Client: The target is a four helix bundle protein from a Flavobacteriales bacterium.

Target sequence: MADERKYDLDDRCVEFGAAIVTFTNQMPKSIAGLHLAKQLLRSGTAAALHYGEVQGAESTADFIHKMRLALKELRESRNNMRVQARAKLMDLSEEKNAWLLKESSELIAIFSTSIKTAERNRKDGRSKL

Starting binder: MSKEEALEVIIKFIEKNMPGLSESTIKEIVEALLEDDEAVEDVAEVASPGLDAEEFREAVEDLRAQ

Co-folded model of the target and the binder:
């Protein structure tokens, strides 16, 4: 039976990181391939690590800071993949690769909007109504 | 368009392009869209370029105006 998980965003970040590991392991060992793979491996897995720390945040300010760290890593991952696509190192016609790029965009949207809402609520939580 | 019509366009865009989000997460996204242009750009980037994203942007503008 499927259940709603309170860690859906956590699971998504972990699955994204795992898919990045799989992709980078298959990349060519050329100078450009090794360079971009190392950078993508770091940034793509770091988002999950930063989000894992969000669940233990000690304040709203700490929450926002850790969310911003994850967001930065997601933006770096997305742009790395865009570079790889233009350089023909990532074939976006493959569904698994298209999924990686799309998932990074979705995660960016979720993180960036959550940060903005948290920033607004930190400012006394007032409604515009 | 009306407030309700603009909101419906926005929610359908999110559900279509970002499937699997909870209602509380969608509400959080909509709240950010009312106040922050960067949030609008980040959400719009999820969809392919074209009329779908432009309709979304117009709906946000209409909702903000009301």
């Amino acid at each position: 039976m499927a259940d709603e998980r309170k860690y859906d965003l956590d699971d998504r970040c972990v699955e994204f990181g795992a898919a990045i590991v799989t992709f980078t392991n298959q990349m060519p060992k050329s100078i450009a391939g090794l360079h971009l793979a190392k950078q993508l491996l770091r940034s793509g897995t770091a988002a999950a690590l930063h989000y894992g720390e969000v669940q233990g945040a000690e304040s709203t300010a700490d929450f926002i800071h850790k969310m911003r760290l994850a967001l930065k890593e997601l933006r770096e991952s997305r742009n790395n993949m865009r570079v790889q696509a233009r350089a023909k190192l990532m074939d976006l016609s493959e569904e698994k690769n298209a999924w990686l790029l799309k998932e990074s965009s979705e995660l960016i949207a979720i993180f960036s909007t959550s940060i903005k809402t948290a920033e607004r609520n930190r400012k006394d939580g007032r409604s515009k109504l | 368009m009306s407030k309700e019509e603009a909101l419906e366009v926005i929610i359908k865009f999110i559900e279509k392009n970002m499937p699997g989000l909870s209602e509380s997460t969608i509400k959080e996204i909509v709240e950010a869209l009312l106040e922050d242009d960067e949030a609008v750009e980040d959400v719009a980037e999820v969809a392919s370029p074209g009329l779908d994203a432009e309709e979304f942007r117009e709906a946000v503008e209409d909702l903000r105006a009301q």

Consultant: All structures and binding effects here are predicted from computer models, not measured.

Client: In a binder loop, P19 grazes the target's R12 and E106, and L21 rests on its I110. Does P19Y/L21E compromise binding?

Consultant: Yes, predicted binding is far worse, so the start remains the parent sequence. Y19 hydrogen-bonds to target Y7, and E21 forms a salt bridge with R12 while still touching I110. A charge beside that hydrophobic residue may be costly, as may losing proline's rigidity.

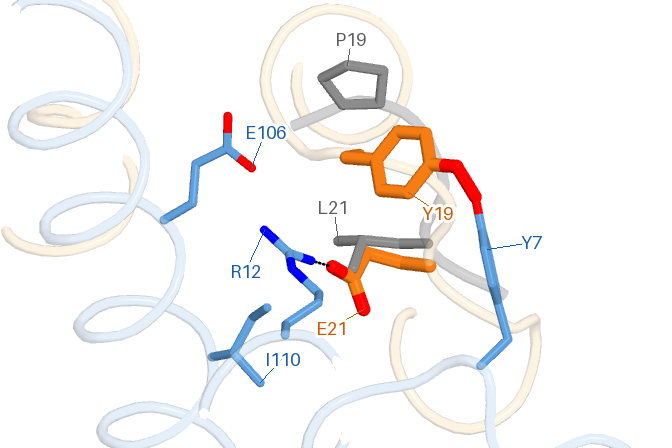
P19Y/L21E near target Y7, R12, E106 and I110, with old side chains gray, new ones orange and target residues blue. Each close-up shows one of several predicted models, with close polar atoms joined by dashes; a bond that most other predictions lack is treated as absent in the text.

Client: E35, in the binder's second helix, lies against target R120. Tell me whether E35Y improves affinity.

Consultant: Yes, predicted affinity improves, and E35Y joins the parent sequence. Y35 keeps the R120 contact and hydrogen-bonds to the backbone of target K116. Its ring probably gives the long arginine side chain a broader surface to lie on.

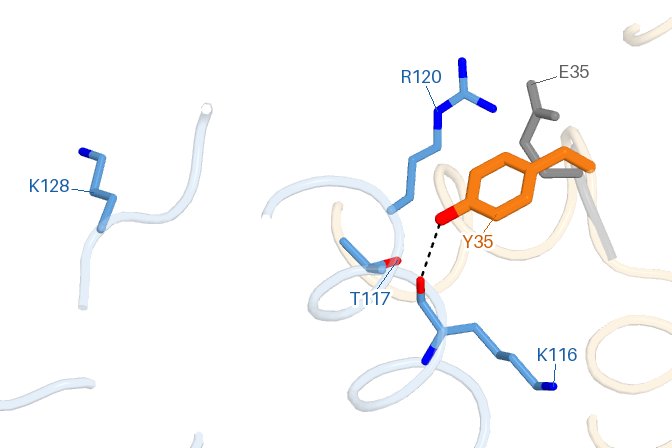
E35Y beside target K116 and R120.

Client: D42, in the binder's third helix, forms a salt bridge with target R75, touches I108 and S112, and hydrogen-bonds to S112. Is D42E worth pursuing?

Consultant: No, it is predicted to bind far worse. E42 keeps only the R75 bridge, and binder E45 loses its bridge to target R78, although new contacts form elsewhere. The extra methylene seems to spoil a close fit.

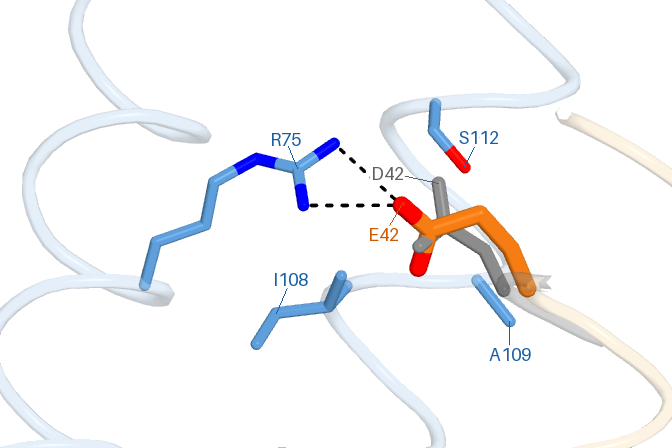
D42E beside target R75, I108 and S112.

Client: Binder E31, in the second helix, touches target T117. Does the E31Y mutant bind more tightly than the parent sequence?

Consultant: No, about as tightly in the predictions, so it is not kept. Y31 retains T117, reaches target R120 and hydrogen-bonds to R126, but these additions bring no evident benefit.

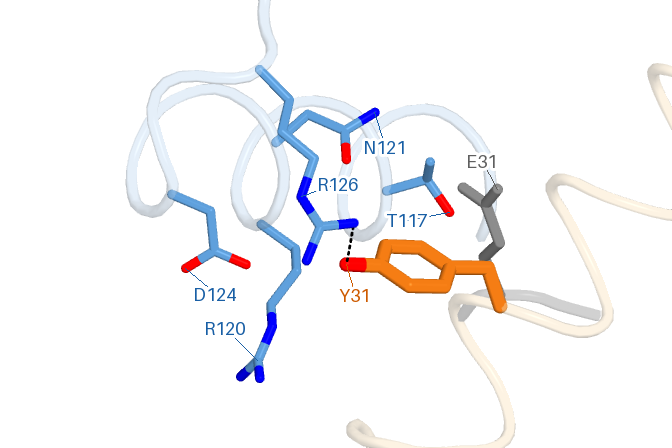
E31Y near target T117, R120 and R126.

Client: Binder E45, in the third helix, pairs with target R78. Does E45V compromise binding?

Consultant: No, predicted binding roughly matches that of the parent sequence, which stays as it is. V45 only brushes target R78 and S105, suggesting that this salt bridge contributes little.

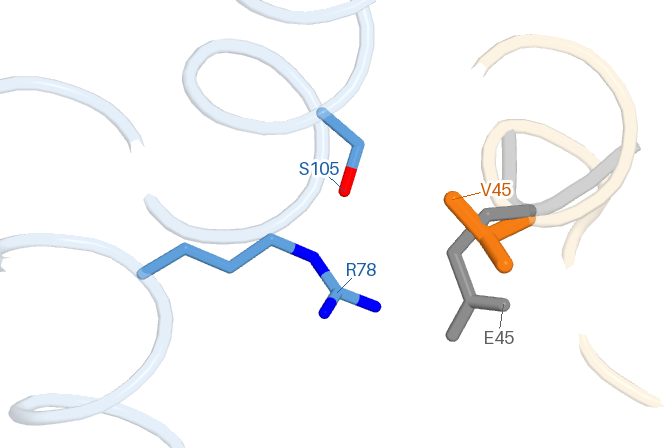
E45V near target R78 and S105.

Client: Binder Y35 contacts target R120 and the K116 backbone. Does Y35T improve affinity?

Consultant: No, predicted affinity drops. T35 still touches R120 but lacks the backbone hydrogen bond, and is probably too small to stand in for the ring.

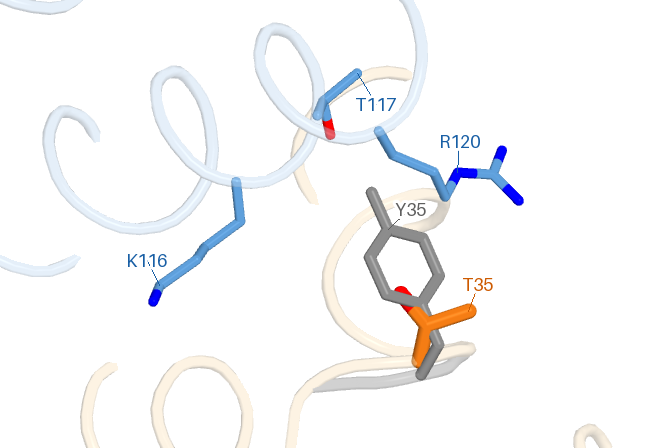
Y35T beside target K116 and R120.

Client: In the binder's second helix, T25 skims target R5 and I110, while Y35 meets K116 and R120. Is T25I/Y35E worth pursuing?

Consultant: No, its computed binding is far worse. I25 settles against target R5 and E35 forms a salt bridge with R120. Losing the tyrosine plausibly hurts, though T25I may share the blame.

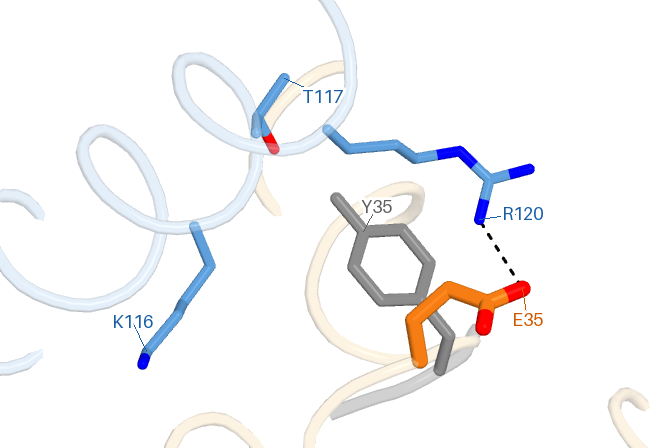
The Y35E edit beside target K116, T117 and R120.

Client: Binder K3, in the first helix, has no lasting target contact. E28, in the second, pairs with target R5, hydrogen-bonds to S114 and has a backbone hydrogen bond with T117. Does K3R/E28I bind more tightly than the parent sequence?

Consultant: Yes, it is predicted to, and both edits carry forward. I28 gives up R5 but lies against S114 and T117, keeping the backbone bond. R3 makes no stable contact, so nonpolar packing by I28 is the likelier cause, though the edits are not separated.

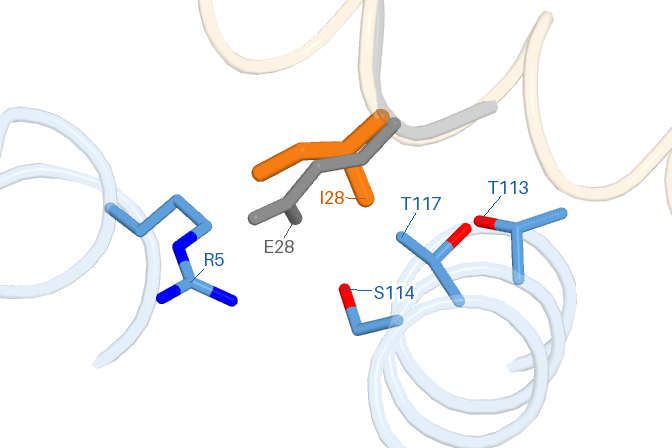
E28I among target R5, S114 and T117.

Client: In this new parent sequence, binder D42 still engages target R75, I108 and S112. Does D42E compromise binding here?

Consultant: Yes, severely, by prediction. Again E42 holds only R75, and binder M18 also loses target A109. The same charge on a longer side chain appears insufficient.

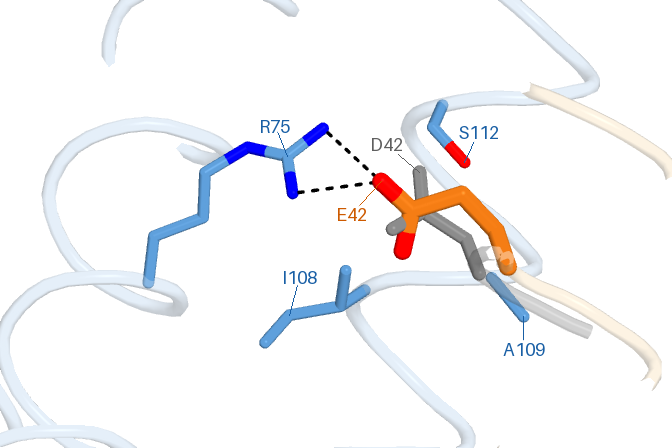
D42E with target R75, I108, A109 and S112.

Client: Tell me whether D42T, replacing that same partner of target R75, I108 and S112, improves affinity.

Consultant: No, predicted affinity drops sharply. T42 touches target I108 and A109 but loses R75 and S112. Taken with D42E, this suggests that the site needs both negative charge and short reach.

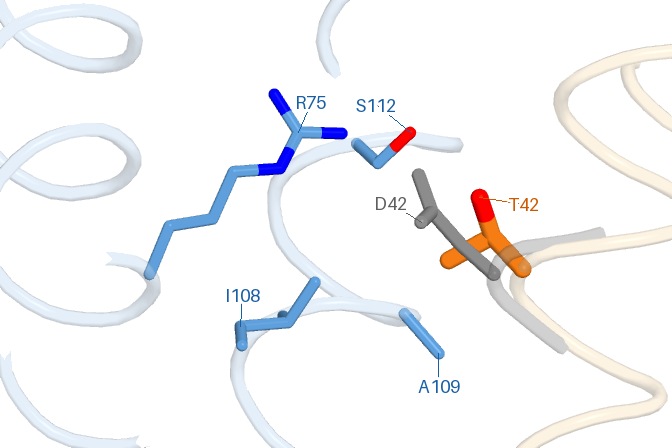
D42T with target R75, I108, A109 and S112.

Client: Binder Y35 now lies against target R120 and K128, and D36, in the following loop, forms a salt bridge with target K116. Is Y35D/D36W worth pursuing?

Consultant: No, it is expected to bind far worse. D35 pairs with R120 but loses K128, while W36 touches K116 with no charge to offer it. Losing either the tyrosine or the K116 bridge could be responsible.

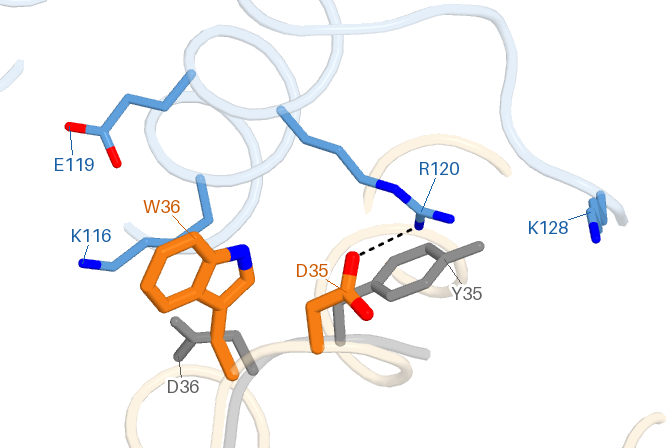
Y35D/D36W near target K116, R120 and K128.

Client: Binder loop residue S22 touches target E4, binder E31 touches T117, and D42 sits among R75, I108 and S112. Does S22V/E31D/D42E bind more tightly than the parent sequence?

Consultant: No, far less tightly in the model. V22 keeps E4, while D31 hardly reaches T117. E42 retains the R75 bridge and, this time, the S112 hydrogen bond, yet still loses the close packing on I108 and S112. Given its effect alone, D42E is the main suspect.

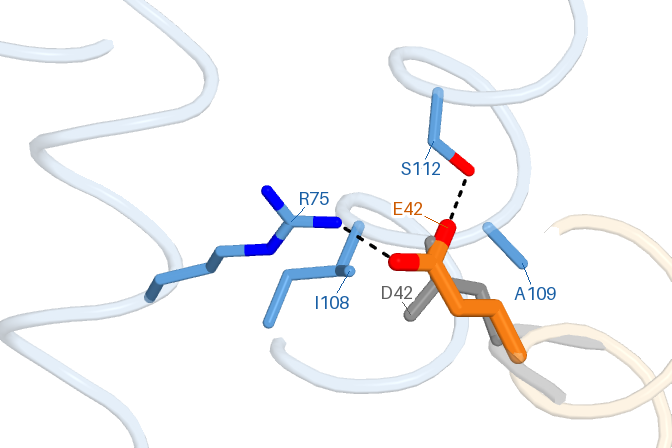
The D42E edit among target R75, I108 and S112.

Client: With binder Y35 resting on target R120 and K128, does Y35E alone compromise binding?

Consultant: Yes, predicted binding weakens. E35 touches only R120. Although an acid looks natural beside basic residues, aromatic surface seems more useful here.

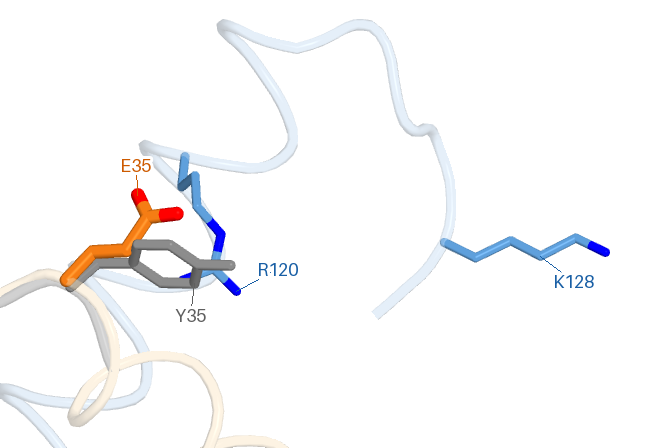
Y35E beside target R120 and K128.

Client: Binder S24, in the second helix, has no regular target contact; Y35 meets target R120 and K128, and D36 pairs with K116. Does S24K/Y35Q/D36Q improve affinity?

Consultant: No, computed affinity falls steeply. K24 finds no partner, Q35 touches R120, and Q36 touches K116 without a salt bridge. As with Y35D/D36W, removing the ring and the neighboring charge together may explain it.

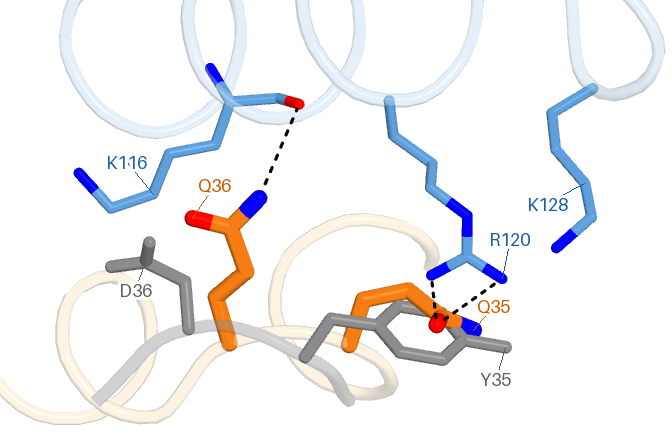
Y35Q/D36Q near target K116, R120 and K128.

Client: Binder I28 lies on target S114 and T117, D42 engages R75, I108 and S112, and third-helix V46 touches K102, S105 and E106. Is I28N/D42I/V46G worth pursuing?

Consultant: No, it is predicted to bind far worse. The model cannot place this mutant reliably, so its contacts are unknown. Losing D42 is a plausible cause, and glycine may also destabilize the helix.

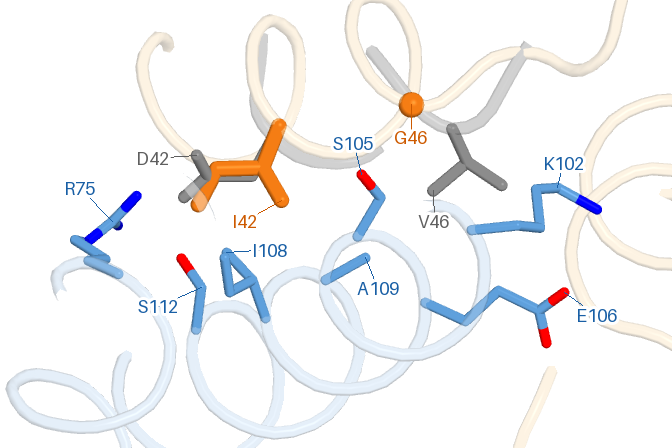
D42I/V46G, with the mutant laid onto the parent sequence's pose, near target R75, K102, S105 and S112.

Client: Take only binder I28, on target S114 and T117. Does the I28N mutant bind more tightly than the parent sequence?

Consultant: No, less tightly, by prediction. N28 keeps its T117 contacts, including the backbone bond, but loses S114. That supports a role for isoleucine's nonpolar bulk.

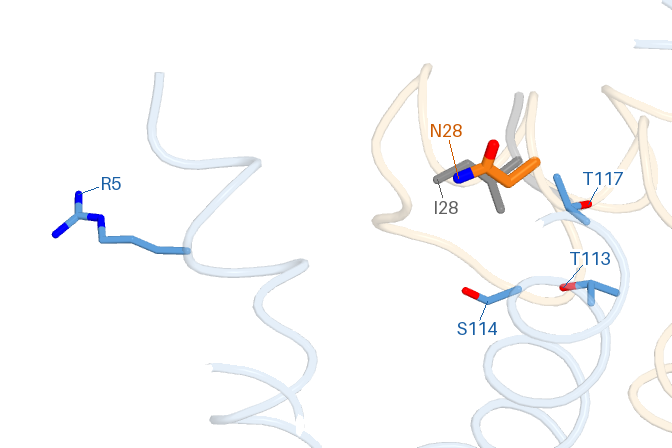
I28N beside target S114 and T117.

Client: In the binder's second helix, T25 grazes target R5, and A32 sits on T113 with a backbone hydrogen bond to T117. In its third, A39 skims target S112 and T113. Does T25S/A32H/A39T compromise binding?

Consultant: Yes, modelled binding is much weaker. H32 contacts target T113, K116 and T117, while S25 and T39 make little or no contact. However, binder M18 loses target A109 and I110, and I28 loses S114. The bulky histidine may wedge the helices apart, though no mutant isolates it.

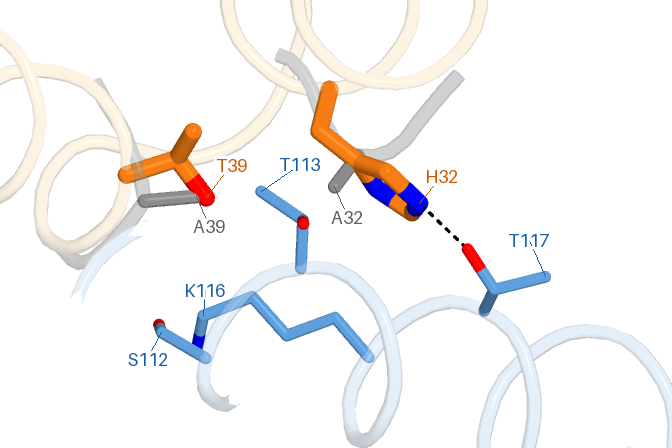
A32H/A39T near target S112, T113, K116 and T117.

Client: Binder V9, in the first helix, and L51, in a loop, lack stable target contacts; V46 touches target K102, S105 and E106. Tell me whether V9K/V46T/L51I improves affinity.

Consultant: Yes, predicted affinity improves, and all three edits are kept. T46 retains S105 and E106, while K9 and I51 have no consistent target partner. Binder D42 gains target A109 and M18 loses E106. These small shifts do not clearly explain the gain.

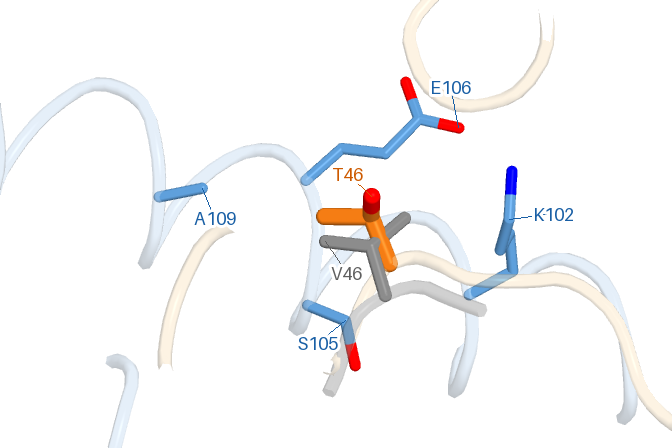
V46T near target K102, S105 and E106.

Client: Which design is best overall?

Consultant: The one carrying K3R/V9K/E28I/E35Y/V46T/L51I, which has a confidently modelled interface and is predicted to bind far better than the start.

Final binder: MSREEALEKIIKFIEKNMPGLSESTIKIIVEALLYDDEAVEDVAETASPGIDAEEFREAVEDLRAQ

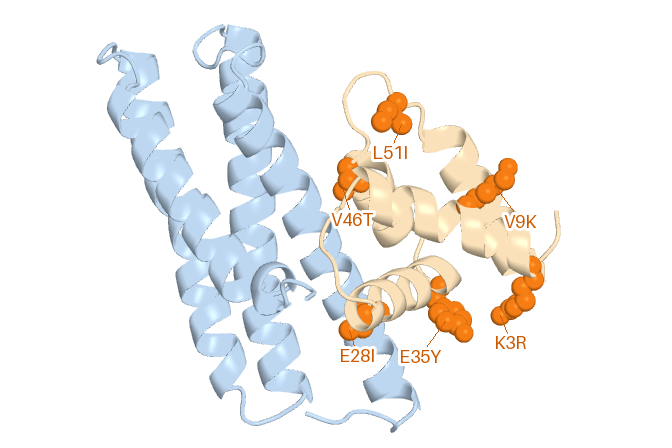
The final complex, with the target pale blue, the binder pale orange and side chains that differ from the start as orange spheres.

Client: What does this target want from a binder?

Consultant: Above all, the predictions favor aspartate at binder position 42, a short acid that pairs with target R75 while fitting against I108 and S112. They also favor tyrosine at 35 against target R120, and isoleucine at 28 against S114 and T117. With less certainty, since the evidence comes from combined edits, they favor an acid at 36 for target K116, a small residue at 32 facing T113, and a hydrophobic one at 21 on I110. Binder positions 31 and 45 each tolerate the single edit tried.

They disfavor lengthening or neutralizing binder D42, swapping Y35 or I28 for nonaromatic polar residues, and giving up close packing merely to gain a salt bridge.